# Fitting a minibinder to a DUF4160 protein

This site asks a binder to cover a partly nonpolar helical surface while accommodating the lysines, glutamate and arginine around it. Burying hydrocarbon is generally favorable, but stripping water from a charged group is costly unless a polar partner takes its place.

The target is a DUF4160 domain-containing protein from Bacillota: MPELCRFYNIVIKMIYSDNGQHNKPHFHVYYAEFEASVGVDGELLAGSLPVKQLKLVQAWAAIHEEELYKAWNMAVKNVPFGKIEPLR

The starting binder has 65 residues: AKKVKELLKKAGLTKEQFQEFLEALFKQGDDFDDDNLAEAVRDIAKKLGFKKTSADQLVKLFEAL

Computed backbone of the complex, before any changes:
Amino acid sequence: MPELCRFYNIVIKMIYSDNGQHNKPHFHVYYAEFEASVGVDGELLAGSLPVKQLKLVQAWAAIHEEELYKAWNMAVKNVPFGKIEPLR
Amino acid sequence: AKKVKELLKKAGLTKEQFQEFLEALFKQGDDFDDDNLAEAVRDIAKKLGFKKTSADQLVKLFEAL
Repeated sequence: MPELCRFYNIVIKMIYSDNGQHNKPHFHVYYAEFEASVGVDGELLAGSLPVKQLKLVQAWAAIHEEELYKAWNMAVKNVPFGKIEPLR
Repeated sequence: AKKVKELLKKAGLTKEQFQEFLEALFKQGDDFDDDNLAEAVRDIAKKLGFKKTSADQLVKLFEAL
């Protein structure tokens, strides 16, 4: 699963295929023992994150919405996609 | 995206200022929950010298997420 971005121990990845488990554009988030699937629109689809990390991921996704949709469209076509700017 | 862009306009903040705010909020180091989210947001906005009206709009943005 290629990594899109990493900041403050949060790792964001996007998969090429997830067997259709989620029909909307989304990405996966890893933080400590937590795992979550978050829509490009910011919706928590599965799993959980601590409140701070979830809010920051949602805000980050809102800043990079166009880039996330582009990455999703490339991922579903099995085309390599570039990294996205992390929070610093 | 369109909702966040509208809220940033109401807050009087550029995308760059919002990114600075997020980075500062992250670097604060302390966790927050829904009960103290507003306090955390206002503390960072104050440290960055944002107007009270901008801080109020940032709180509304994070409560809506």

All structures here are modelled, and all effects on binding are computed from them rather than measured. Each variant is built on the running best, and its mutations carry forward only if it takes that place.

## Phe26 to Ala

The sequence containing Phe26 to Ala is predicted to bind far more tightly and becomes the running best. In the binder's second helix, alanine still touches target Tyr8 and Leu56, while binder Leu22 gains target Ile63 and binder Leu25 gains target Leu56. Removing the ring may let the helix settle more snugly.

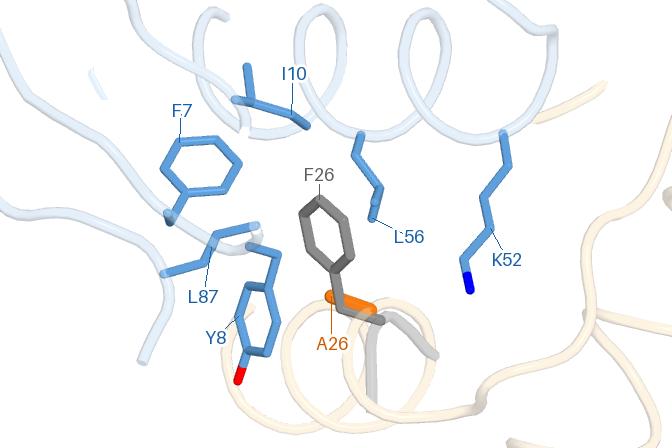
Phe26 to Ala, with the old side chain gray, the new one orange, and target residues including Tyr8 and Leu56 blue. Each close-up shows one of several predicted models, with close polar atoms joined by dashes; only those that persist from model to model count as bonds in the text.

## Phe18 to Tyr, Glu23 to Asp, Leu37 to His

Versus the running best, this variant is predicted to be a much weaker binder. Binder Tyr18 keeps target Ile63 but loses Ala59. Binder Asp23 leaves target Leu87 and Arg88 for Tyr8, and binder His37 only grazes target Lys55, where leucine rested. Any of these could contribute.

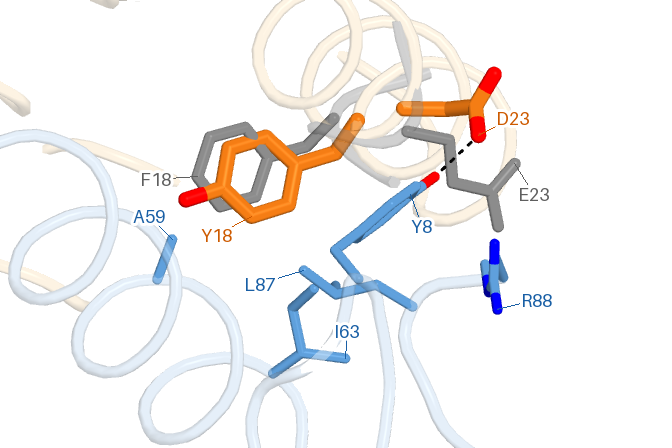
Glu23 to Asp and Phe18 to Tyr, with target Tyr8, Ala59, Ile63, Leu87 and Arg88.

## Gln28 to Trp, Asp30 to Tyr

Predicted affinity for this pair is essentially unaltered, so the running best stays. Both positions lose backbone hydrogen bonds to target Lys52, and neither ring finds a steady partner, suggesting that those bonds are dispensable.

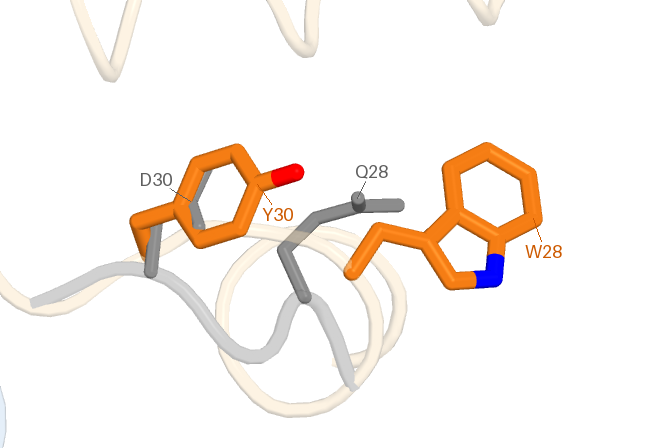
Gln28 to Trp and Asp30 to Tyr, with no target residue near enough to draw.

## Ala1 to Phe, Glu23 to Asp, Leu65 to Phe

Set against the running best, this variant shows far inferior modelled binding. Both terminal rings reach more surface, including target Ala62 for binder Phe1 and target Ala59 for binder Phe65. However, Asp23 again releases the target's tail, and binder Lys15, Phe18 and Leu22 lose packing. Gains at the ends apparently cannot offset a loosened second helix.

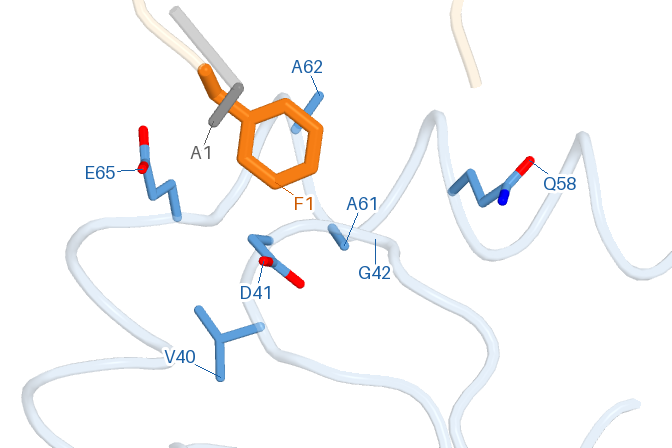
Ala1 to Phe, with target residues including Asp41, Ala61, Ala62 and Glu65.

## Glu23 to Asp

With Glu23 to Asp alone, the sequence is predicted to bind more loosely. Glutamate lies against target Leu87 and Arg88 and hydrogen-bonds to the latter's backbone, whereas aspartate bonds to target Tyr8. Since the charge is unchanged, the shorter reach is the likely problem.

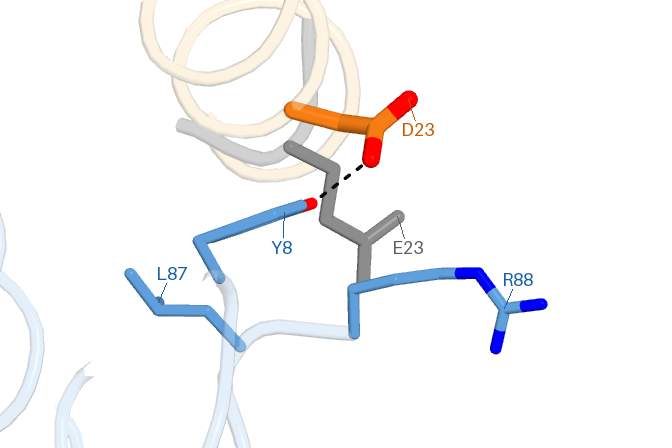
Glu23 to Asp, with target Tyr8, Leu87 and Arg88.

## Gln28 to Tyr, Asp30 to Glu

This variant is expected to be a weaker binder than the running best. Binder Tyr28 retains the backbone hydrogen bond to target Lys52, but Glu30 in the binder's loop disengages. Binder Lys15, Leu22 and Glu23 also lose packing, which may matter more than the local change.

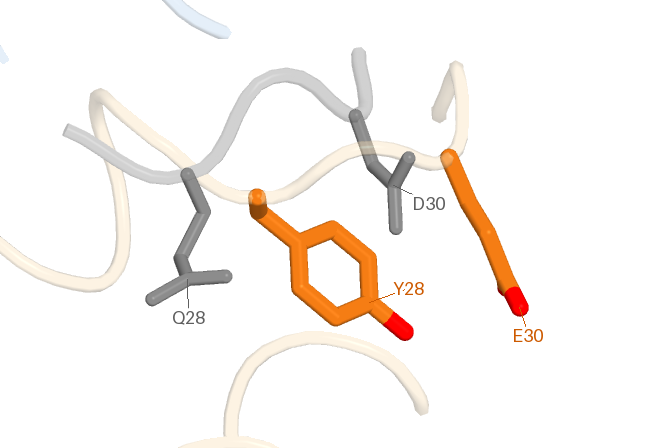
Gln28 to Tyr and Asp30 to Glu, with no target residue within drawing range.

## Leu25 to Val, Phe32 to His

Computed affinity for this pair is severely compromised. Binder Val25 still meets target Leu56 and Lys52, but binder His32 gives up the phenyl ring's hold on target Val51 and Lys52. A more polar ring may suit that patch poorly, though the effects are not separated.

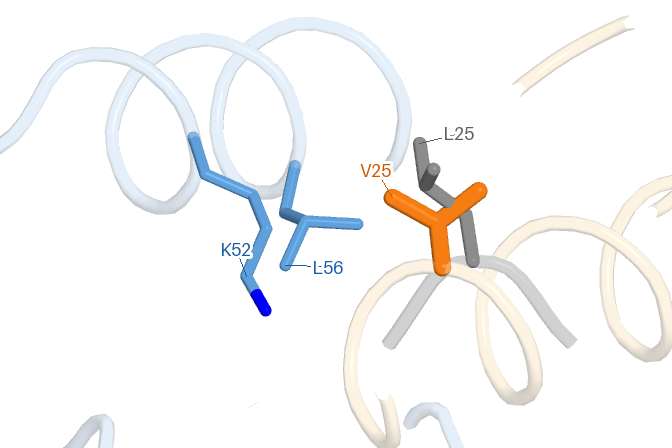
Leu25 to Val, with target Lys52 and Leu56.

## Phe32 to Tyr, Asp34 to Glu, Phe62 to His

Compared with the running best, predicted binding is far inferior for this trio. Binder Tyr32 and Glu34 both leave target Val51, although Glu34 gains a salt bridge to target Lys55. Binder His62 preserves phenylalanine's contacts with that lysine. Uncovering the valine may cost more than the charge pair returns.

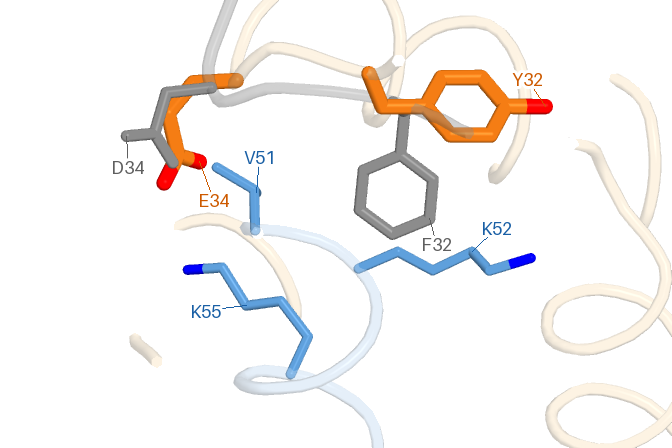
Phe32 to Tyr and Asp34 to Glu, with target Val51, Lys52 and Lys55.

## Phe32 to Trp, Phe62 to Tyr

The sequence containing these larger rings is predicted to bind far more loosely. Binder Trp32 still touches target Val51 and Lys52, and binder Tyr62 still engages target Lys55, so local contacts do not explain the drop. Farther away, binder Lys15 and Glu23 lose packing.

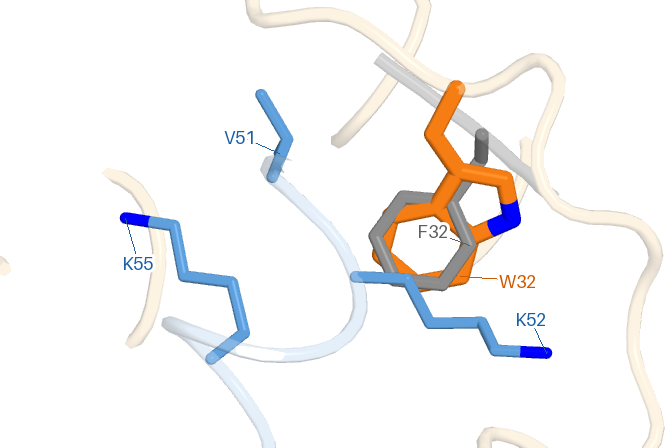
Phe32 to Trp, with target Val51, Lys52 and Lys55.

## Ala26 to Tyr, Ile44 to Val, Leu61 to Ile

Versus the running best, this trio gives the weaker predicted binder. Binder positions 44 and 61 make no lasting target contact before or after. Binder Tyr26 touches target Tyr8 and Leu56, but the packing that binder Leu22 and Leu25 gained with alanine disappears. This fits a preference for a small residue at 26 without proving it.

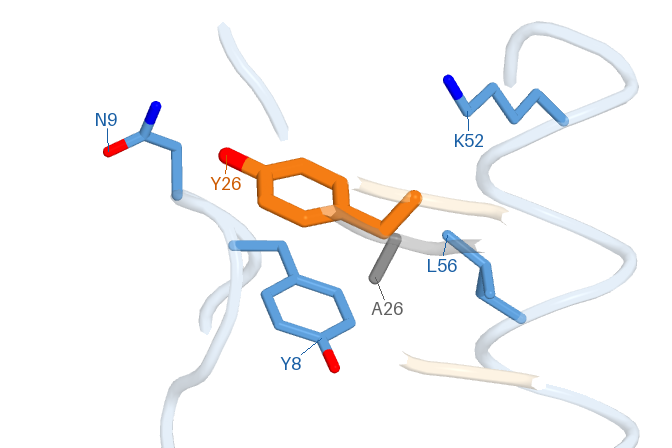
Ala26 to Tyr, with target Tyr8, Asn9, Lys52 and Leu56.

## Gly29 to Ala

Modelled affinity for Gly29 to Ala is compromised. This loop position goes from brushing target Lys52 to making a backbone hydrogen bond with it, but the whole binder shifts. Its Leu22 trades target Ile63 and Leu87 for Trp60. In this sequence, the loop may rely on glycine's flexibility.

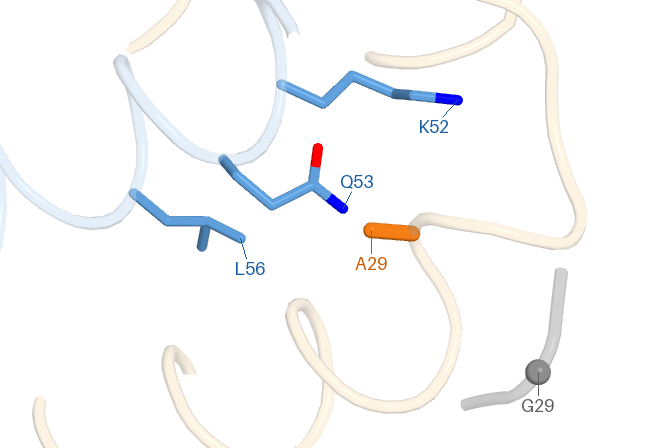
Gly29 to Ala near target Lys52, Gln53 and Leu56, with the old binder superimposed on the new pose.

## Lys27 to Phe, Leu65 to His

Set beside the running best, this pair has far inferior computed binding. Binder Phe27 loses the lysine's contact with target Tyr8. Binder His65 hydrogen-bonds to target Lys55 but gives up leucine's packing against it and Gln58. Binder Glu23 also stops nestling against the target's tail, so lost packing is a plausible cause.

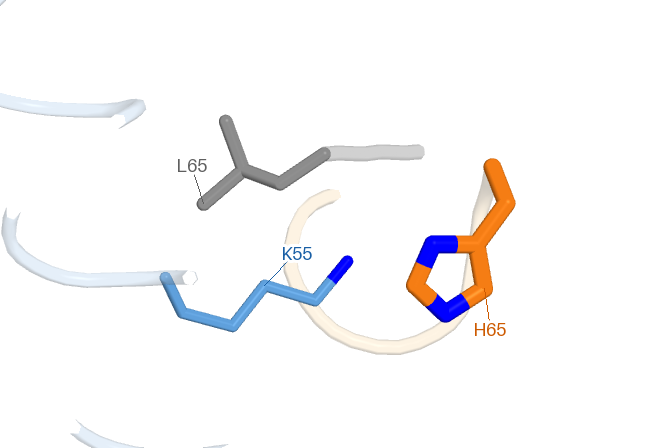
Leu65 to His near target Lys55, with the old binder superimposed on the new pose.

## Ala1 to Ser, Leu37 to Gln

The sequence containing this pair is predicted to bind more tightly and becomes the running best. Binder Ser1 only skims target Asp41 and Glu65, whereas alanine leaned on the latter. In the binder's third helix, Gln37 replaces packing against target Lys55 with a hydrogen bond. An amide suits lysine's charged tip, but neither mutation is tested alone.

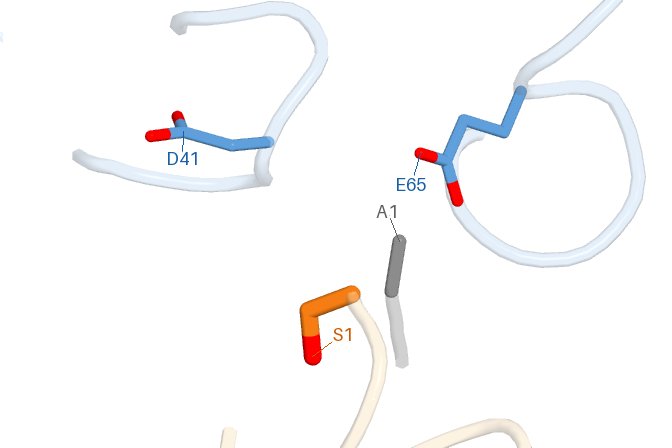
Ala1 to Ser, with target Asp41 and Glu65.

## Lys5 to Phe, Gly29 to Ala, Asp30 to Pro

This variant is expected to be the stronger binder and takes over as the running best. Binder position 5 trades a salt bridge with target Glu65 for nonpolar contact with target Ala62. Binder Ala29 gains a backbone hydrogen bond to target Lys52, which position 30 still hardly reaches. Ala29 was unfavorable alone in an earlier background, so context appears to matter; proline may reshape the loop, or Phe5 may outweigh a penalty.

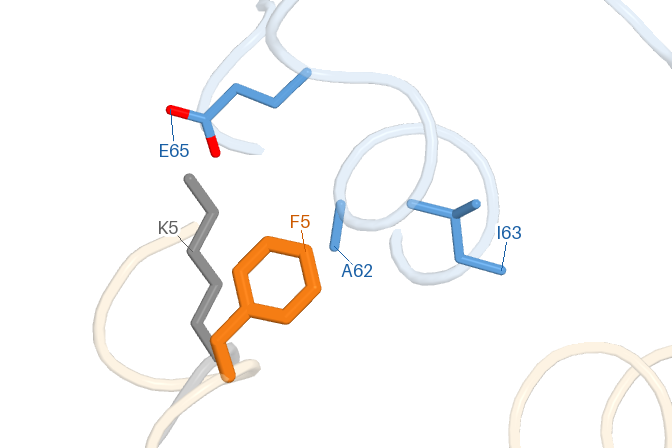
Lys5 to Phe, with target Ala62, Ile63 and Glu65.

## Phe32 to Leu, Asp33 to Thr, Lys51 to Ser

Predicted affinity for this trio is severely compromised. Binder Leu32 keeps target Val51 and Lys52, while binder positions 33 and 51 have little or no target contact either way. Binder Phe5 and Gln37 lose packing, but the contacts single out no mutation.

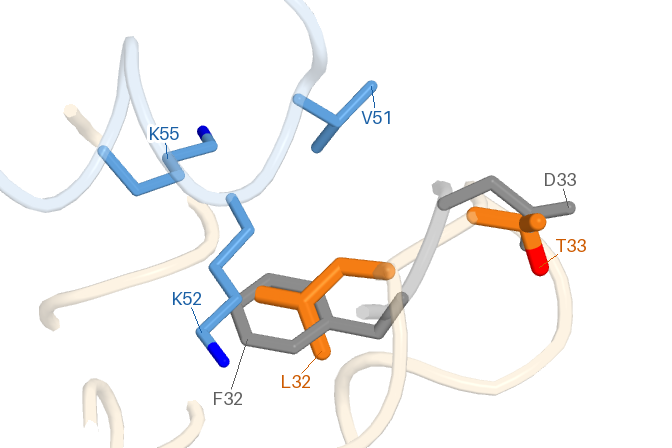
Phe32 to Leu and Asp33 to Thr, with target Val51, Lys52 and Lys55.

## Asp33 to Thr

Against the running best, Asp33 to Thr gives nearly indistinguishable modelled binding and is not kept. Either side chain merely brushes target Val51, so this mutation alone seems unlikely to explain the preceding drop.

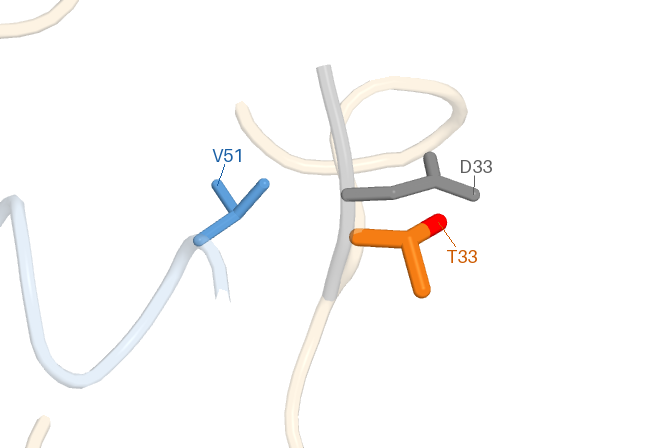
Asp33 to Thr, with target Val51.

## Phe32 to Leu

The sequence containing only Phe32 to Leu is predicted to bind far more loosely. Leucine still touches target Val51 and Lys52, although binder Glu23 and Gln37 lose packing. Hydrophobicity alone seems insufficient: the flat phenyl ring probably fits the valine and the lysine's hydrocarbon stem better.

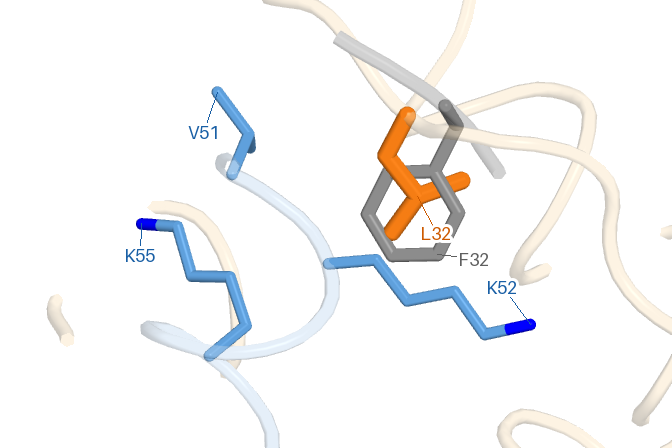
Phe32 to Leu, with target Val51, Lys52 and Lys55.

## The resulting design

The overall best carries Ala1 to Ser, Lys5 to Phe, Phe26 to Ala, Gly29 to Ala, Asp30 to Pro and Leu37 to Gln. Its interface is confidently modelled, and its predicted binding is far better than at the start.

Its sequence is: SKKVFELLKKAGLTKEQFQEFLEALAKQAPDFDDDNQAEAVRDIAKKLGFKKTSADQLVKLFEAL

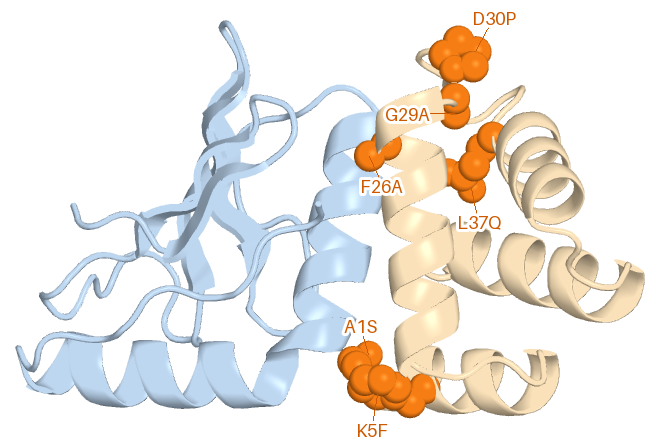
The final complex, with the target pale blue, the binder pale orange and mutated side chains as orange spheres.

## What this target wants

The predictions favor a binder helix that lays nonpolar Phe18 and Leu22 across target Ala59, Ile63 and Leu87. They also favor a small residue at binder position 26, facing target Tyr8 and Leu56, and glutamate at 23, long enough to reach the backbone of target Arg88.

At binder position 32, they favor phenylalanine against target Val51 and Lys52. Leucine is strongly disfavored there, as are the combinations containing histidine, tyrosine or tryptophan.

Around target Lys55, the favored arrangement combines binder Phe62 and Leu65 with polar Gln37, while binder Val4 and Phe5 cover target Ala62. None of these positions is tested alone, so that advice is less certain.

The predictions argue against bulk at binder position 26, shortening at 23, and adding peripheral rings or salt bridges at the expense of existing packing.